# A minibinder sheet against an NHL repeat protein

How do you cover a surface where greasy side chains sit among acids, amides and hydroxyls? Burying hydrocarbon is favorable, but polar groups stripped of water need new partners. That is the problem posed by this site on an NHL repeat-containing protein from Rotaria.

The target, possibly one domain of the protein: MPGTSNVVVVAGGNEQGDRSDQLNAVSSVVVDKNGTMFICDYQNRRVQQWFKDDNQGQTIISDINCFGLAMDNEGSLYISDLDRYRVIKWPSGQTVAGKNGQGTALNQLESPWHIFVDQNQTVFVADILSGRVVKWPLGAKEGTLVAGGSEDPMDQVQSPSSVFVDKMGTVYILEYGDRGVIRWFKGIGNGSIIIGGLVDGMEVAHYDLALDRHGNLYVADGGGDRIQMFAIDKSSCSTCGFYK

Our starting minibinder, 94 residues long: MVKRFSVTFKAKVPSVKKRFNFVAMFENDEEIEEFLEALENEEVREIVREFLERAEEEVEEAFGGAEFYIVGIMGNYDPDEKELKVHIAVRRVR

Structure prediction before any mutation:
Amino acid sequence: MPGTSNVVVVAGGNEQGDRSDQLNAVSSVVVDKNGTMFICDYQNRRVQQWFKDDNQGQTIISDINCFGLAMDNEGSLYISDLDRYRVIKWPSGQTVAGKNGQGTALNQLESPWHIFVDQNQTVFVADILSGRVVKWPLGAKEGTLVAGGSEDPMDQVQSPSSVFVDKMGTVYILEYGDRGVIRWFKGIGNGSIIIGGLVDGMEVAHYDLALDRHGNLYVADGGGDRIQMFAIDKSSCSTCGFYK
Amino acid sequence: MVKRFSVTFKAKVPSVKKRFNFVAMFENDEEIEEFLEALENEEVREIVREFLERAEEEVEEAFGGAEFYIVGIMGNYDPDEKELKVHIAVRRVR
């Protein structure tokens, strides 16, 4: 049975709206070890917590223009906030990325979309309107450029919508639109396209990506009703084999 | 040389009662028009269209002759201030 046709409604499904059993234009979801969902209910400007098998959620953060969610290995939730140009950690409320308002400087974020948190609690941010991916190690006062942000308009990274980092430090960047997925090996000054162009008809607004333990890349079409899985071609990469 | 340019515009829109926000990325002018048509409130749509035109004018005045396109847009309406804030990002094509 292919997983692309298996749709089970586990939250929402009670019409679009702002009641506790409703959602509106979800931008991101993460699930903890107990099956508890954390949902960026984007158009309702809230983050919902939805326990496994519950018929409704509860608001854990209100009045937030959230977009991306990530969870660290200790169960802390990280949320990008488009109104405040930062990433915060919940439940503490601490700002962990974007510490000087909106902008393109390294201590700023312009448009934090999807995010990733690695094993060292380093926060990676797809700063889409700035055309860059930046990282913010734990306790940092400013970020470090990971990819993009170049003056060359033909650079591979132009509109990063999502980011994932594997345990070897390889960065995977989903580009908005039909530009595909770019793999960026640690310590190498450029990336390589590993999935060019997405299937015709994909909605482009809320793409996200994930990597499974076998190295397969999953790309969510935020506007569509499907998840596409891609097996990564390791033959074109001299260092790809260490992700087993 | 500047490869990316951003500008923020604000307008009062007292006729709008509800908080809303939007974000969109554009690869061409047709997607901009699709975005504009998707804005339900006609007054907001025309204000955003005007802001997009002003952003293009600022790029022409600042960089003349260089090819730029609008990369994307973010907007937020605050019903307490009755204010629409719109941030427009522009990128050099060549």

Every structure and outcome here is a computer prediction, untested at the bench. At each step we make one or more swaps in the binder and compare the result with the current lead, the best design so far.

## The first strand and its neighbors

We begin with p.Arg4Lys, and predicted binding is essentially unchanged. In the binder's first strand, arginine lies against target Ser130 and Gly131 and hydrogen-bonds to Gln158. Lysine keeps the charge and bonds to the Ser130 backbone instead, apparently an even trade. Arginine stays.

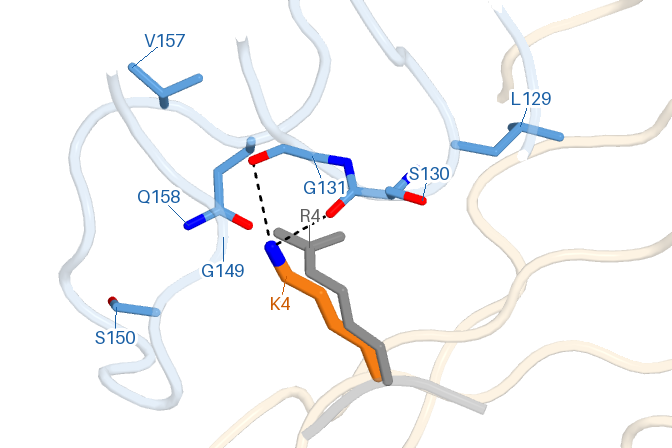
Here is p.Arg4Lys, old side chain gray and new orange, with target residues including Ser130 and Gln158 in blue. Throughout, dashed lines are the polar contacts of just the one model drawn; the text goes by what most predictions agree on, which may be fewer bonds.

Next, p.Arg4Lys/p.Asn21Ser/p.His87Arg underperforms in silico. In the current lead, Asn21 hydrogen-bonds to target Tyr42 and Arg45, and His87 to target Glu110. The variant cannot be placed reliably, so we cannot say which swap is responsible.

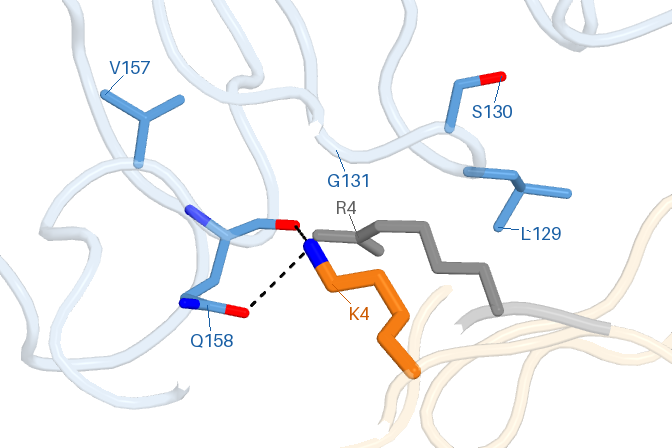
The p.Arg4Lys swap appears with target Leu129, Ser130 and Gln158.

## The third strand

With p.Met74Lys, predicted affinity falls. The binder's methionine nestles among target Leu82, Tyr85, Ser111 and Leu129. Lysine's position is uncertain, but burying a charge between leucines would plausibly be costly.

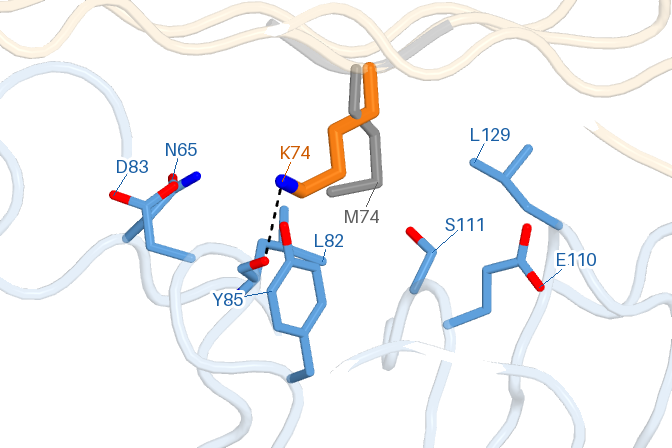
Target Leu82, Tyr85, Ser111 and Leu129 are drawn around p.Met74Lys.

At the same spot, p.Met74Tyr also gives a predicted loss. Again there is no trustworthy geometry; perhaps a rigid ring fits poorly where a flexible chain lies. The starting design remains the current lead.

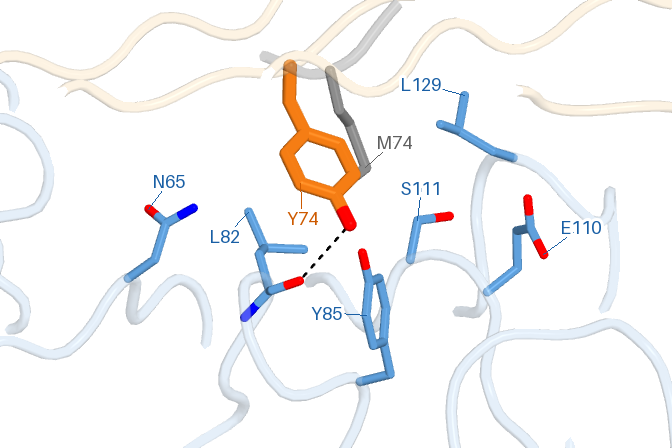
This is p.Met74Tyr with target Leu82, Tyr85 and Leu129.

## The amino terminus and the middle strands

The combination p.Val2Arg/p.Lys3Arg/p.Asn21Ser is more likely to bind, by the model. In the binder's opening loop, Arg2 grazes target Glu151, whereas valine has no steady partner. Lys3 simply rests on Glu151; Arg3 makes a backbone hydrogen bond to it and leans on target Pro153.

On the second strand, Ser21 gives up asparagine's contacts with target Tyr42, Gln43 and Asn65, keeps a hydrogen bond to Arg45 and adds one to Asp83. A hydroxyl can both donate and accept, which may suit these oppositely charged partners. Binder Arg4 meanwhile loses touch with target Gly131. We cannot divide the credit, and all three swaps carry forward.

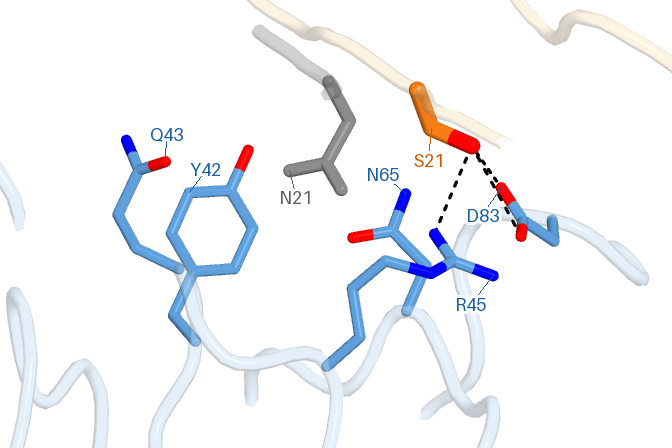
We see p.Asn21Ser with target Tyr42, Arg45, Asn65 and Asp83.

Farther along the second strand, p.Met25Gly brings a large predicted loss. Methionine covers a hydrophobic patch of target Trp113, Ile128, Leu129 and Tyr176. The variant has no dependable placement, but glycine offers nothing to bury and may also loosen the strand.

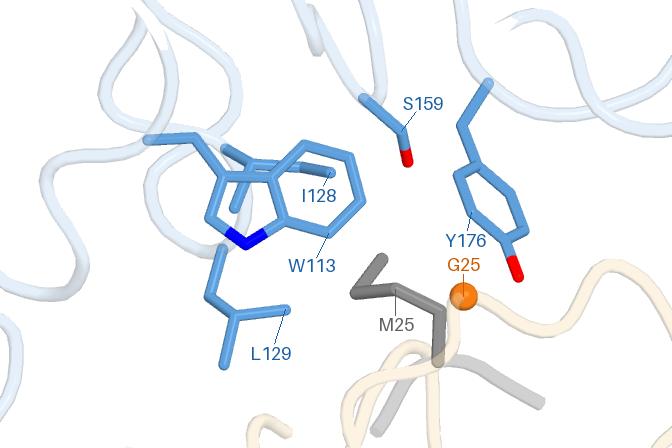
Target Trp113, Ile128, Leu129 and Tyr176 frame p.Met25Gly.

Back on the third strand, p.Met74Gln outperforms the current lead in silico. Methionine's packing gives way to hydrogen bonds with target Ser111 and the Leu82 backbone, and binder Ser6 picks up one to target Glu110. A neutral, flexible amide seems to satisfy polar groups here without lysine's charge or tyrosine's bulk. We keep it.

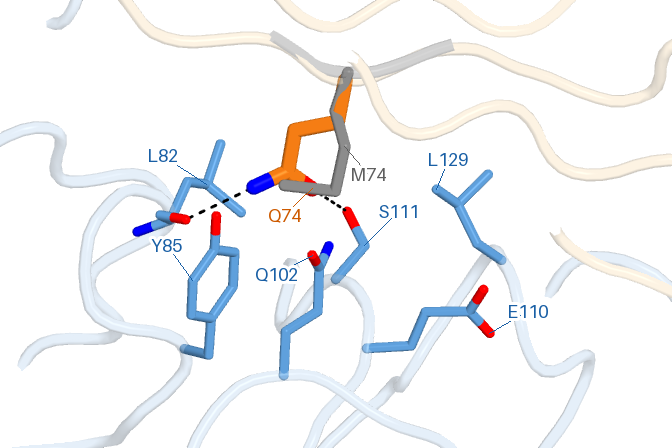
The p.Met74Gln swap is shown with target Leu82, Ser111 and Leu129.

Predicted affinity falls sharply with p.Arg2Pro/p.Met25Arg/p.Gln74Met. Proline, like arginine, only brushes target Glu151. Binder Arg25 bonds to target Ser159 and still meets Tyr176, but leaves Trp113, Ile128 and Leu129. Binder Met74 trades glutamine's hydrogen bonds for packing, and Ser21 loses target Asp83. Uncovering the hydrophobic patch probably contributes, though this step does not isolate it.

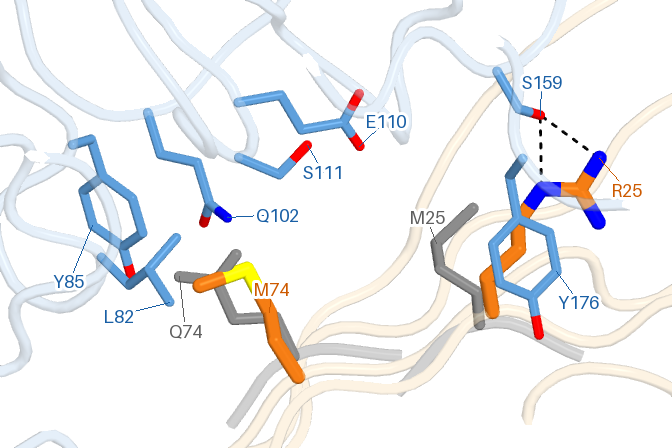
Both p.Gln74Met and p.Met25Arg appear, with target Leu82, Ser111, Ser159 and Tyr176.

## Around target Leu129

On the fourth strand, p.Ala89Met makes the design much less likely to bind, by the model. Alanine touches target Leu129; methionine does too and also reaches Glu110. Elsewhere, binder Arg4 and Met25 gain hydrogen bonds involving backbone atoms, while Lys85 loses its bond to target Tyr85. These contacts hardly explain so large a drop, though crowding is possible.

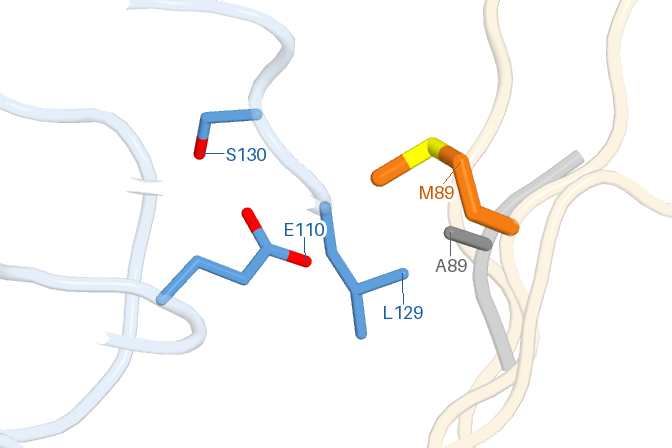
Here p.Ala89Met is drawn with target Glu110, Leu129 and Ser130.

For p.Arg2Lys/p.Met25Glu/p.Glu27Lys, predicted binding is greatly reduced. In the binder's loops, Lys2 settles against target Glu151, and residue 27 still only skims the surface near target Gly177. Glu25 behaves like arginine there, bonding to target Ser159 and retaining only Tyr176 from the patch, while Ser21 again loses target Asp83. Neither charge appears to replace methionine, although the accompanying swaps cloud that inference.

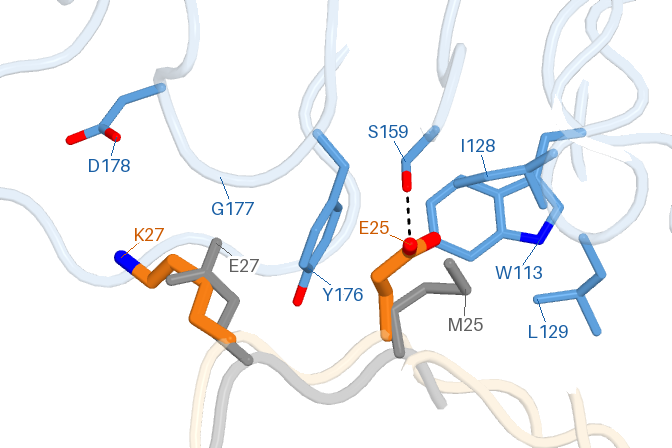
The view shows p.Met25Glu/p.Glu27Lys with target Trp113, Ser159, Tyr176 and Asp178.

## The helix behind the interface

With p.Val59Ala, predicted affinity rises. This position in the binder's second helix has no steady target contact before or after, so contacts offer no explanation. A smaller side chain might adjust the binder's own packing. Alanine joins the current lead.

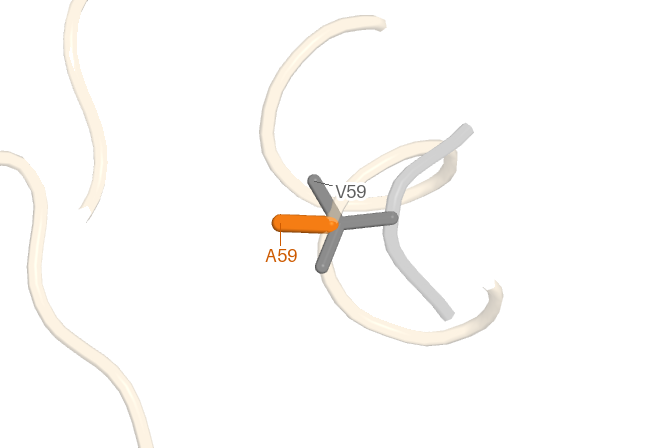
This is p.Val59Ala, with no target residue near enough to draw.

## Around target Arg45, Asp83 and Tyr85

A large predicted loss follows p.Arg19Glu/p.Met25Arg/p.Lys85Glu. The binder's loop residue Arg19 sits near like-charged target Arg45, but also forms a salt bridge with Asp63, so reversing its charge may just exchange one repulsion for another. Met25's packing and Lys85's bond to target Tyr85 are at stake too. With the variant's placement unresolved, the cause stays open.

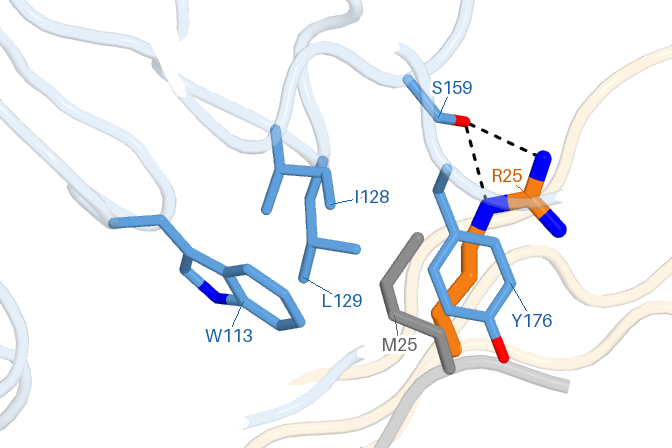
We see p.Met25Arg with target Trp113, Ile128, Leu129 and Tyr176.

The single swap p.Ser21Tyr underperforms badly in silico. Serine's hydrogen bonds to target Arg45 and Asp83 are replaced by one to the Tyr42 backbone, plus packing against Tyr42, Arg45 and Asn65. Binder Asn76 gains a bond to target Asp83, but Val23 comes off target Leu82. The ring may be nudging the sheet out of position.

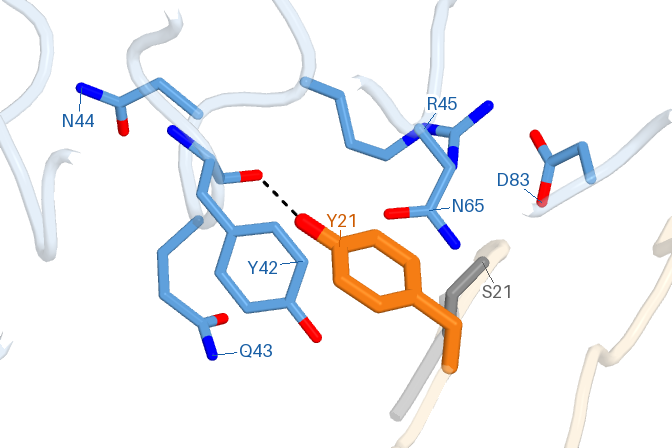
Target Tyr42, Arg45, Asn65 and Asp83 accompany p.Ser21Tyr.

With p.Ser21Lys/p.Gln74Tyr/p.His87Ser, predicted binding is steeply reduced. All three original side chains make hydrogen bonds: Ser21 to target Arg45 and Asp83, Gln74 to target Leu82 and Ser111, and His87 to target Glu110. Disrupting that network is a likely cause, but no reliable arrangement emerges to confirm it.

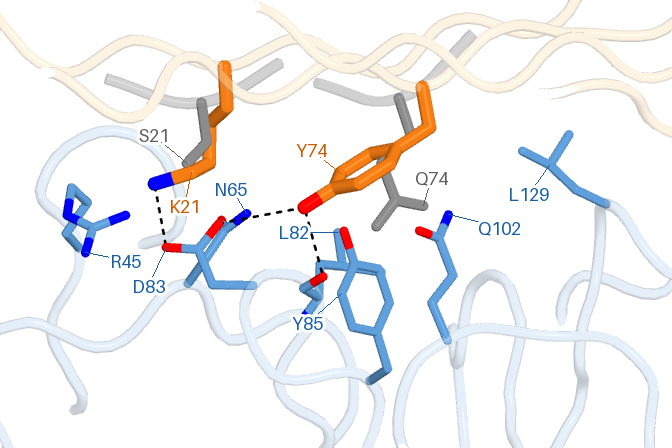
Here are p.Gln74Tyr and p.Ser21Lys with target Arg45, Leu82 and Asp83.

On the third strand, p.Asn76Lys yields a predicted gain. Asparagine rests against target Asp83 and hydrogen-bonds to Tyr85; lysine stays against Asp83 and bonds to its backbone instead. Positive charge beside an acid plausibly helps, even as binder Arg91 stops packing against target Gln158. The swap is kept.

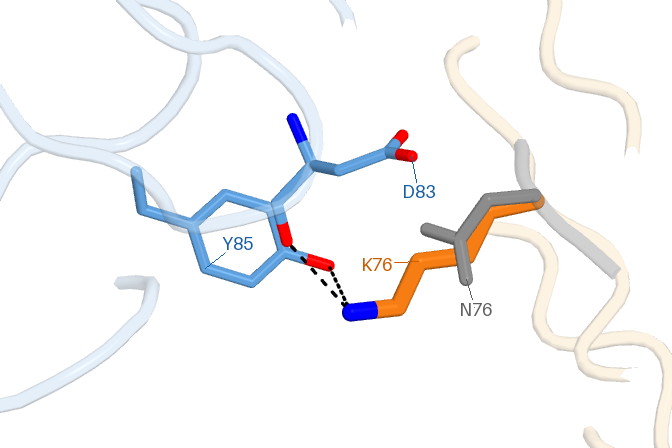
The p.Asn76Lys swap appears with target Asp83 and Tyr85.

## The whole interface

The best design of the series carries p.Val2Arg/p.Lys3Arg/p.Asn21Ser/p.Val59Ala/p.Met74Gln/p.Asn76Lys. It far outperforms the start in silico, and its interface is modelled with confidence.

Its sequence: MRRRFSVTFKAKVPSVKKRFSFVAMFENDEEIEEFLEALENEEVREIVREFLERAEEEAEEAFGGAEFYIVGIQGKYDPDEKELKVHIAVRRVR

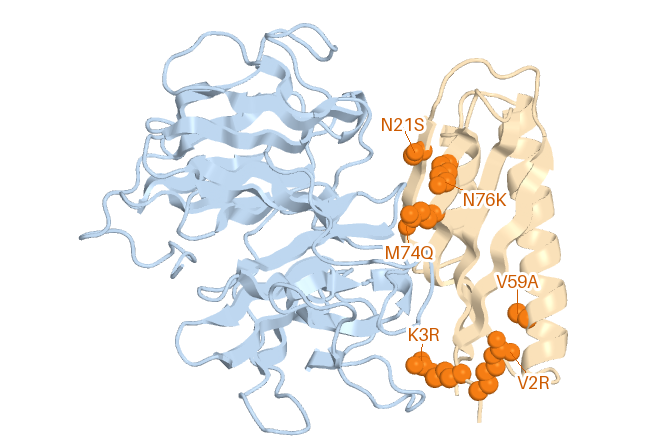
The final complex has the target in pale blue and the binder in pale orange, with side chains that differ from the start as orange spheres.

So what does this target want? The predictions favor a sheet with hydrophobic packing flanked by well-matched polar groups. Binder Met25 covers target Trp113, Ile128, Leu129 and Tyr176, supported by Val23 and a small Ala89. Position 74 prefers a neutral amide that reaches target Ser111 and the Leu82 backbone, and position 76 a lysine beside target Asp83. A small hydroxyl at 21 and arginines at 2 and 3 are favored as a group, and alanine at 59 helps without steady contact. Binder Arg19, Lys85 and His87 supply further polar contacts, though none is tested alone.

The predictions argue against glycine, and probably either charge, at 25, against lysine or tyrosine at 74, and against bulk at 21 or 89, even when the larger side chain touches more of the target.